# Shaping a nanobody against a Tox-REase-5 protein

A glutamine on a helix, in the company of exposed strands and loops, marks this site on a Tox-REase-5 domain-containing protein from Sphingomonas. All structures and effects described here come from computation, not experiment.

Target sequence: MPPWKQYNDTAPGAQPGYALALTLTLPDGSQQEVRFDGIEGDYVIDRKWSIVDSACGREQAFRQSAVLEQQRLFATWEVPSQQQKTRAVHFLKKLGIRNIKVRMVAP

Starting nanobody: QVQLQESGGGLVQAGGSLRLSCKASGIILDLYTTTWYRQAPGKERELVALIIGLNSTHTVDSVKGRFTISRDNVQNTVYLEMNNLKPEDTAVYYCNARRGNEGLNYWGQGTQVTVSS

Computed backbone of the complex, before any changes:
């Protein structure tokens, strides 16, 4: 099992065999699923083994931020180290994303 | 005083339908994540469905397509519509409401669902 999958599968509220998804409605009325690893109270959890500033990563973050806005929710990214937390905070700040917080949770 | 009151359980034949209700007092469910759990005798409690945020819902694969969760904000009530019930759905069903990452967490007393073959 990859380390990132083991880490992600232990997020609060994670359930083996399914992804937690929120529905994003686009301006044309079409819908996309946006996946998260878990839930804690009224915020959603996504675990990130590592933070990489890539086109894929930026698009995922924007889709997550958009669905959180539509649902009036916040998310927490849980990361395994202080180094990854610093990277994640910088990454989200650079993108202007304000509805995703970052917390360190050691594996 | 916060209360979650489940109702709508009972005995039903396989293939039948039930609608569970979770009516809240002392809190506004629109502001909470509301989750239905179930627990069969001798088994761990398991998540069945939840409603979060404005209108997002999630159901586990074992009941997907058969169970639907919804919320009526006027009646401050969350429902679990259960169709095509199977004996393995037999359990006590619990309503849970959570808000915030630090501790508003309320449970109902549970309602028994029994599905006979």
């Amino acid at each position: 099992m990859p380390p990132w999958k083991q880490y992600n599968d232990t997020a609060p509220g994670a359930q083996p065999g399914y992804a937690l998804a929120l529905t994003l409605t686009l301006p044309d009325g079409s819908q996309q699923e946006v996946r998260f690893d878990g839930i804690e109270g009224d915020y959603v959890i996504d675990r990130k083994w590592s933070i990489v500033d890539s086109a894929c990563g930026r698009e995922q973050a924007f889709r997550q931020s958009a669905v959180l806005e539509q649902q009036r929710l916040f998310a927490t990214w849980e990361v395994p180290s202080q180094q990854q937390k610093t990277r994640a905070v910088h990454f989200l700040k650079k993108l202007g994303i304000r509805n995703i917080k970052v917390r360190m949770v050691a594996p | 005083q916060v209360q979650l009151q489940e109702s709508g359980g009972g005995l039903v034949q396989a293939g039948g339908s039930l609608r569970l209700s979770c009516k809240a007092s002392g809190i506004i469910l629109d502001l909470y994540t509301t989750t239905w759990y179930r627990q069969a005798p001798g088994k761990e409690r398991e998540l069945v469905a939840l409603i979060i945020g404005l209108n997002s819902t999630h159901t586990v694969d074992s009941v997907k397509g058969r169970f639907t969760i919804s919320r009526d904000n006027v009646q401050n009530t969350v429902y679990l519509e259960m169709n095509n019930l199977k004996p393995e759905d037999t359990a006590v069903y619990y309503c849970n409401a959570r808000r915030g990452n630090e501790g508003l967490n309320y449970w109902g007393q549970g309602t028994q669902v029994t599905v006979s073959s």

Each design alters the parent sequence, the best so far. Residues are numbered sequentially along each chain.

## Design 1

What does S56N/N101R, in CDR2 and CDR3, do for a starting nanobody with no reliable pose or contacts?

The prediction hardly moves, and the parent sequence stays. Asn56 hydrogen-bonds to target Gln71 and the Thr23 backbone. Arg101 meets target Glu40 and Tyr43, but repulsion from the target's Arg103 may offset any gain.

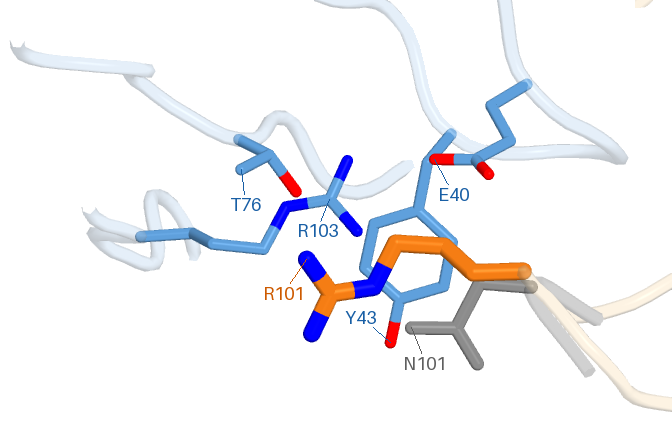
N101R near target Glu40, Tyr43 and Arg103, with the old side chain gray, the new orange and the target blue. The close-ups each come from a single predicted structure, whose polar contacts are dashed; the description keeps to bonds found in a majority of the models.

## Design 2

How does R98L/G100R fare, at CDR3 positions whose contacts are likewise undefined?

It finishes about level and is dropped. Leu98 rests on target Gly41. Arg100 forms a salt bridge with target Glu40 and a backbone hydrogen bond to Asp42, but also approaches the positive Arg103.

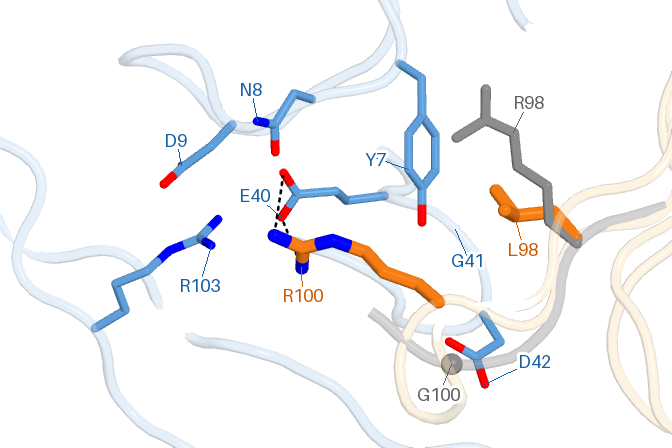
R98L/G100R near target Glu40, Gly41 and Arg103, with the old binder overlaid on the new pose.

## Design 3

What about H58N/R98K, in CDR2 and CDR3 of the same unsettled nanobody?

It comes out far ahead in the prediction and becomes the parent sequence. Asn58 lies against target Tyr18 and Leu20 and hydrogen-bonds to the Ala21 backbone, while Lys98 touches target Gly41. Asn58 looks the likelier contributor, though neither change is tested alone.

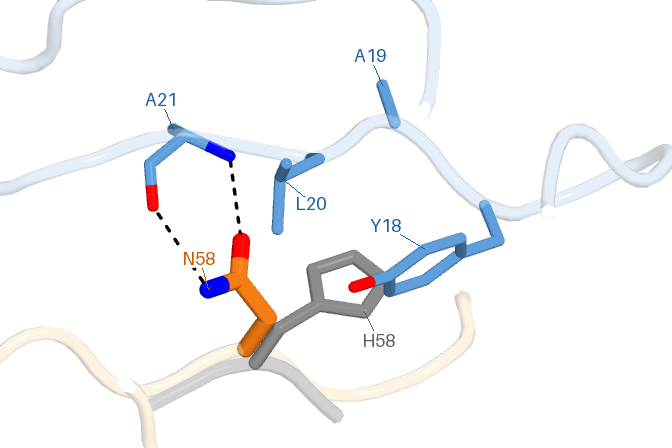
H58N beside target Tyr18, Leu20 and Ala21.

## Design 4

Asn58 holds the target's Tyr18 loop, and Gly100's backbone bonds to target Asp42. What follows from N58Y/G100T?

The pair is expected to reduce affinity sharply and is discarded. No dependable pose remains; either larger side chain might crowd the interface.

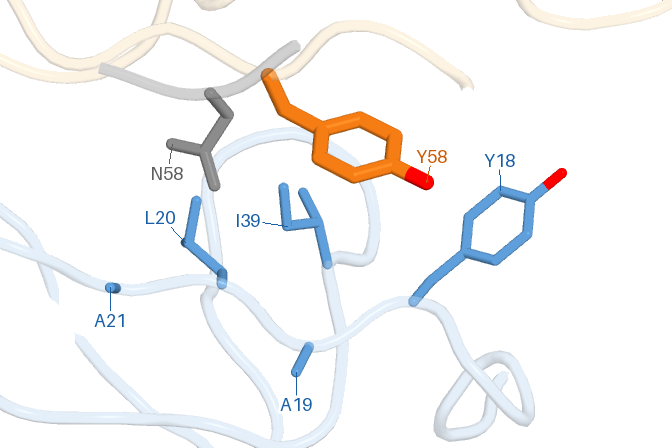
N58Y beside target Tyr18, Leu20 and Ile39.

## Design 5

Leu54 in CDR2 touches target Gln71 and bonds to it through the backbone, while Asn101 has no steady partner. How does L54V/N101F compare?

It comes out ahead in the prediction, and both changes carry forward. Val54 keeps those contacts and adds target Arg72. Phe101 settles against target Glu40, Tyr43 and Arg103, where a neutral ring can probably cover surface without charge repulsion.

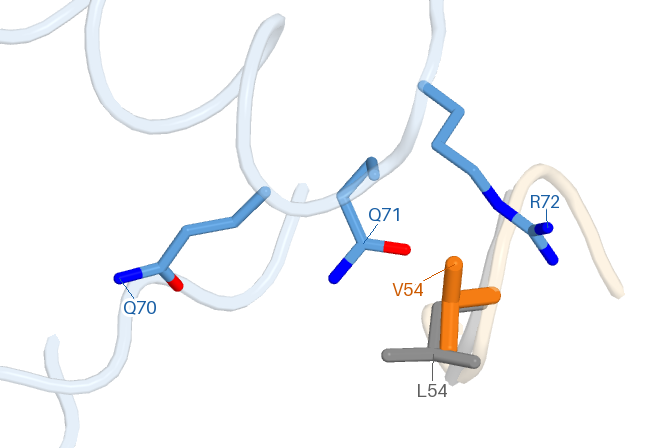
L54V beside target Gln70, Gln71 and Arg72.

## Design 6

What does V54G/G100A do, given that Val54 contacts target Gln71 and Arg72, and Gly100 bonds to target Asp42?

The design falls far behind in the prediction and is dropped. Its placement becomes uncertain. Glycine may loosen CDR2, or alanine may disturb the CDR3 backbone.

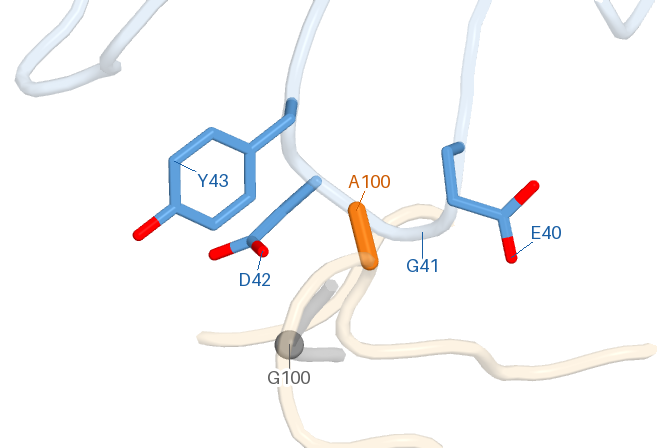
G100A near target Glu40, Gly41 and Asp42, with the variant overlaid on the earlier pose.

## Design 7

Asn58 bonds to target Ala21, and Phe101 leans on target Glu40, Tyr43 and Arg103. What comes of N58F/F101Y?

Predicted affinity is about unchanged, so the parent sequence stands. Phe58 loses the bond but touches target Gln15, Tyr18 and Leu20. Tyr101 adds hydrogen bonds to target Glu78 and Arg103. Elsewhere, some packing on target Tyr18 and Leu22 disappears, so gains and losses may cancel.

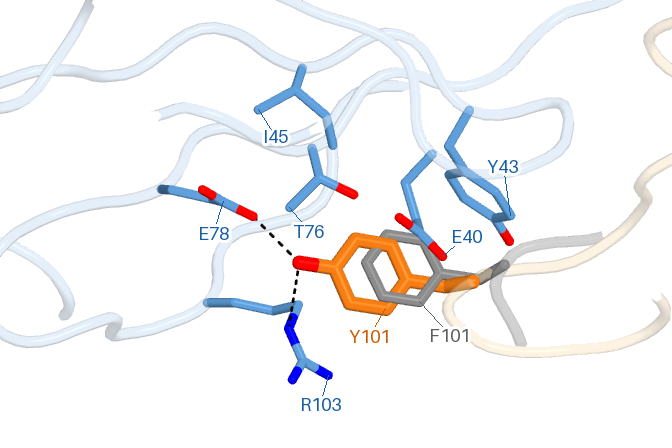
F101Y among target Tyr43, Glu78 and Arg103.

## Design 8

Thr33 in CDR1 and Asn58 bond to the target backbone at Gly41 and Ala21, respectively. Where does T33S/N58D land?

It lands far behind in the prediction and is set aside. Ser33 keeps its bond, but Asp58 only grazes target Tyr18 and Ala19, and the binder's Leu47 and Leu50 leave that tyrosine. A charge probably suits this largely nonpolar patch poorly.

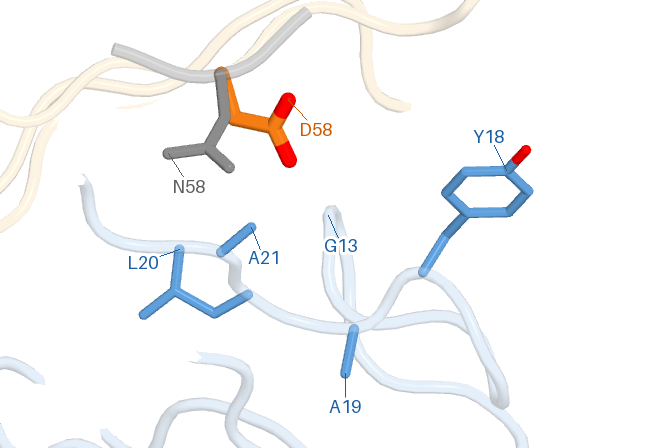
N58D beside target Tyr18, Ala19 and Ala21.

## Design 9

Ser56 touches target Leu22 and bonds to Thr23 and Gln71, while Asn58 bonds to target Ala21. What is the effect of S56N/N58H?

A large drop in affinity is expected, and the parent sequence stays. No trustworthy pose emerges. Both replacements are bulkier and may fit badly along the target strand.

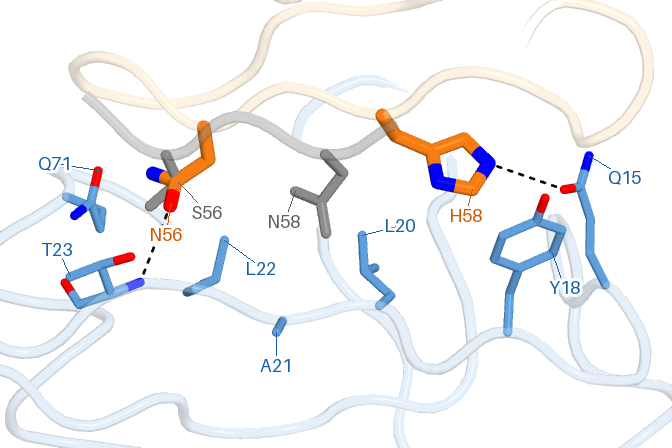
S56N/N58H near target Tyr18, Ala21, Thr23 and Gln71.

## Design 10

How does N58D/R99I do, when Asn58 sits on target Tyr18 and Leu20, and Arg99 in CDR3 only brushes target Asp42?

It trails far behind in the prediction and is dropped. Ile99 makes little contact. Asp58 keeps the bond to target Ala21 but loses Leu20, and the binder's Asp61 releases target Gly17. Aspartate is again the likely liability.

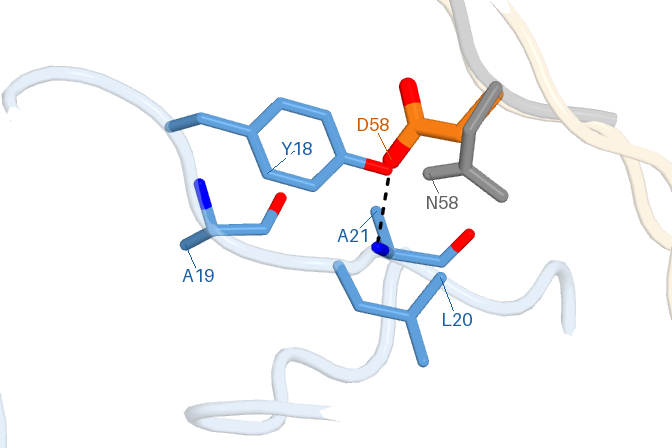
N58D beside target Tyr18, Leu20 and Ala21.

## Design 11

In CDR2, Ile52 nestles against target Ile39, Asp42 and Leu73, and Asn55 bonds to target Gln71. What does I52M/N55T bring?

It is expected to reduce affinity greatly and is not kept. Yet Met52 also reaches target Leu22 and Val44, and Thr55 preserves the bonding. The contacts do not explain this result.

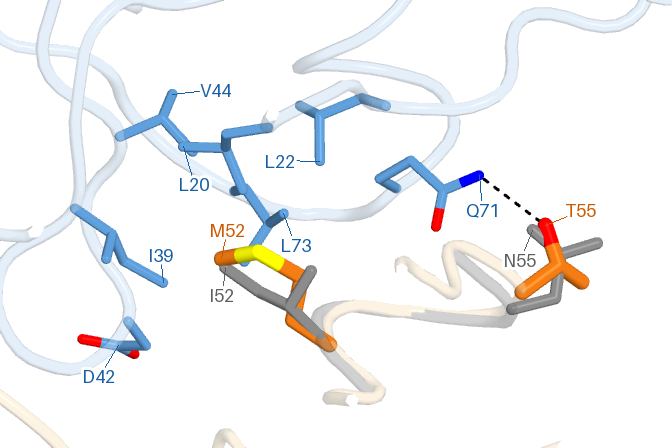
I52M/N55T among target Leu22, Ile39, Gln71 and Leu73.

## Design 12

Tyr32 in CDR1 has no lasting contact, and Lys98 just skims target Gly41 and Asp42. What happens with Y32F/K98R?

The pair is expected to enhance affinity and joins the parent sequence. Phe32 also lacks a steady partner, but the restored Arg98 forms a salt bridge with target Glu40. That bridge plausibly explains the gain, although an indirect effect of Phe32 remains possible.

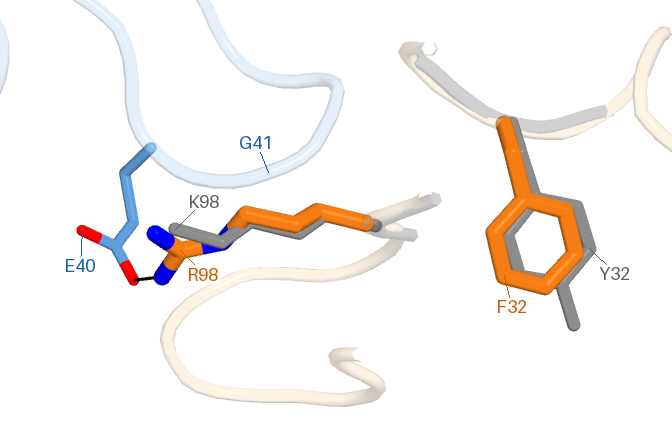
Y32F/K98R with target Glu40 and Gly41.

## Design 13

With Ser56 and Asn58 still bonded to target Thr23 and Ala21, how does S56N/N58H fare in this parent sequence?

Again it comes out far behind in the prediction and is dropped. The pose is unresolved, suggesting that Arg98 cannot compensate for disturbing CDR2.

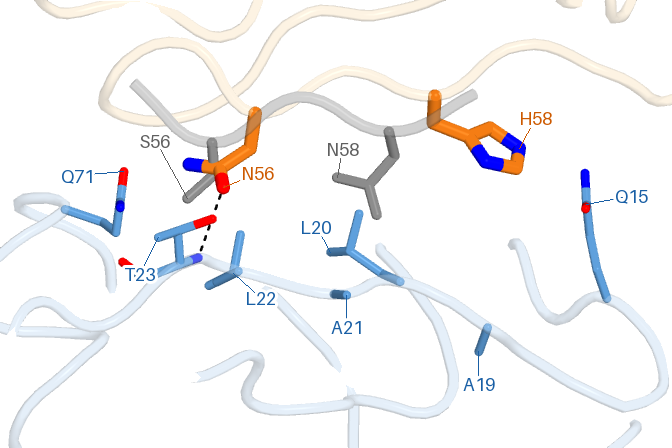
S56N/N58H near target Ala21, Leu22, Thr23 and Gln71.

## Design 14

Asn55 and Ser56 both hydrogen-bond to target Gln71. What does N55Q/S56L do?

Predicted affinity falls steeply, leaving the parent sequence in place. The binder cannot be placed reliably. Leucine lacks serine's hydroxyl, and the longer glutamine may misplace its amide.

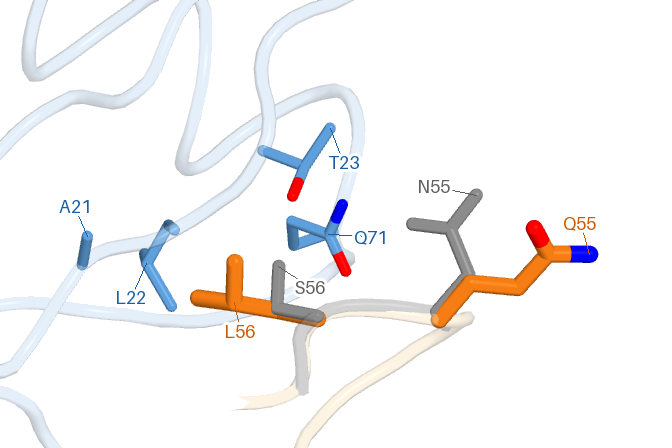
N55Q/S56L near target Leu22, Thr23 and Gln71, with the variant overlaid on the earlier pose.

## Design 15

What of L50W/S56I, where Leu50 in CDR2 touches target Leu20, and Ser56 links target Thr23 and Gln71?

The prediction puts it far behind, and it is discarded. With no settled pose, crowding or lost hydrogen bonding can only be suspected.

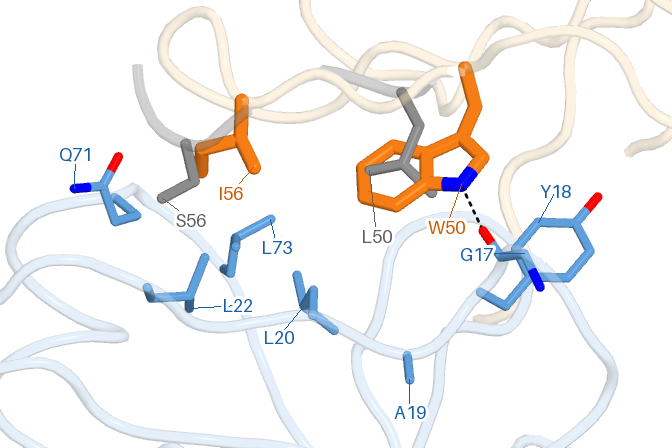
L50W/S56I among target Tyr18, Leu20, Leu22 and Gln71.

## Design 16

Leu50 rests on target Leu20, and Phe101 spans target Glu40, Tyr43 and Arg103. How does L50R/F101L turn out?

It is expected to reduce affinity substantially and is dropped. Arg50 scarcely reaches target Tyr18 and Ile39, Leu101 retains only target Tyr43, and the binder's Glu102 loses its backbone bond to target Glu40. Thinner packing at both changed positions is a likely cause.

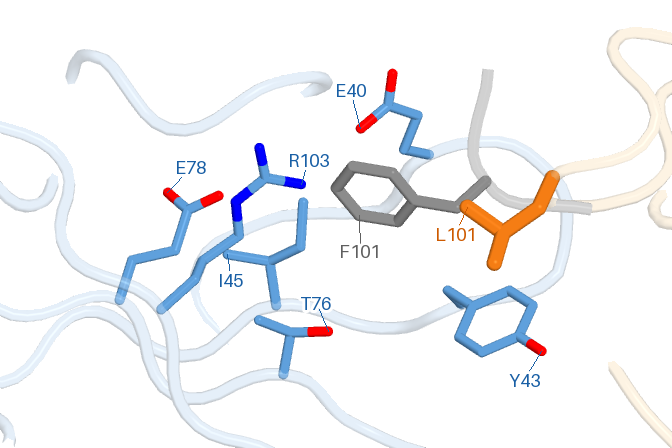
F101L among target Glu40, Tyr43 and Arg103.

## The resulting nanobody

Design 12 is the best overall, far ahead of the start in the prediction and with a confidently modelled interface. It carries Y32F/L54V/H58N/N101F, with position 98 back at arginine.

Final sequence: QVQLQESGGGLVQAGGSLRLSCKASGIILDLFTTTWYRQAPGKERELVALIIGVNSTNTVDSVKGRFTISRDNVQNTVYLEMNNLKPEDTAVYYCNARRGFEGLNYWGQGTQVTVSS

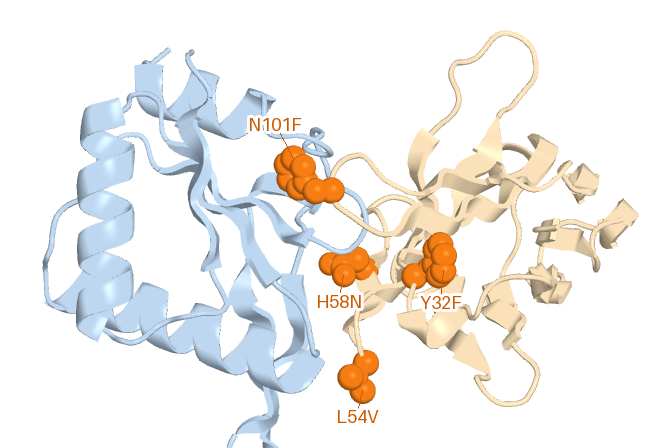
The final complex, with the target pale blue, the binder pale orange and side chains that differ from the start as orange spheres.

## What does this target want from a binder?

The predictions favor a CDR2 with compact polar side chains: Asn55 and Ser56 bonding to target Gln71, and Ser56 and Asn58 bonding to the target's strand backbone. Beside them, aliphatic Leu50, Ile52 and Val54 cover target Leu20, Ile39 and Gln71, respectively. Framework Leu47, Val60 and Asp61 hold the target's Tyr18 loop, and Thr33 bonds to target Gly41.

In CDR3, they favor Arg98 opposite target Glu40, glycine at 100, and an aromatic ring at 101 against target Tyr43.

They disfavor aspartate or histidine at 58, although phenylalanine is tolerated there alongside Tyr101. Designs that enlarge position 50, 56 or 100 of a well-placed binder also fall behind, as does I52M/N55T despite its added contacts. Because every change comes paired with another, these preferences for single positions remain inferences.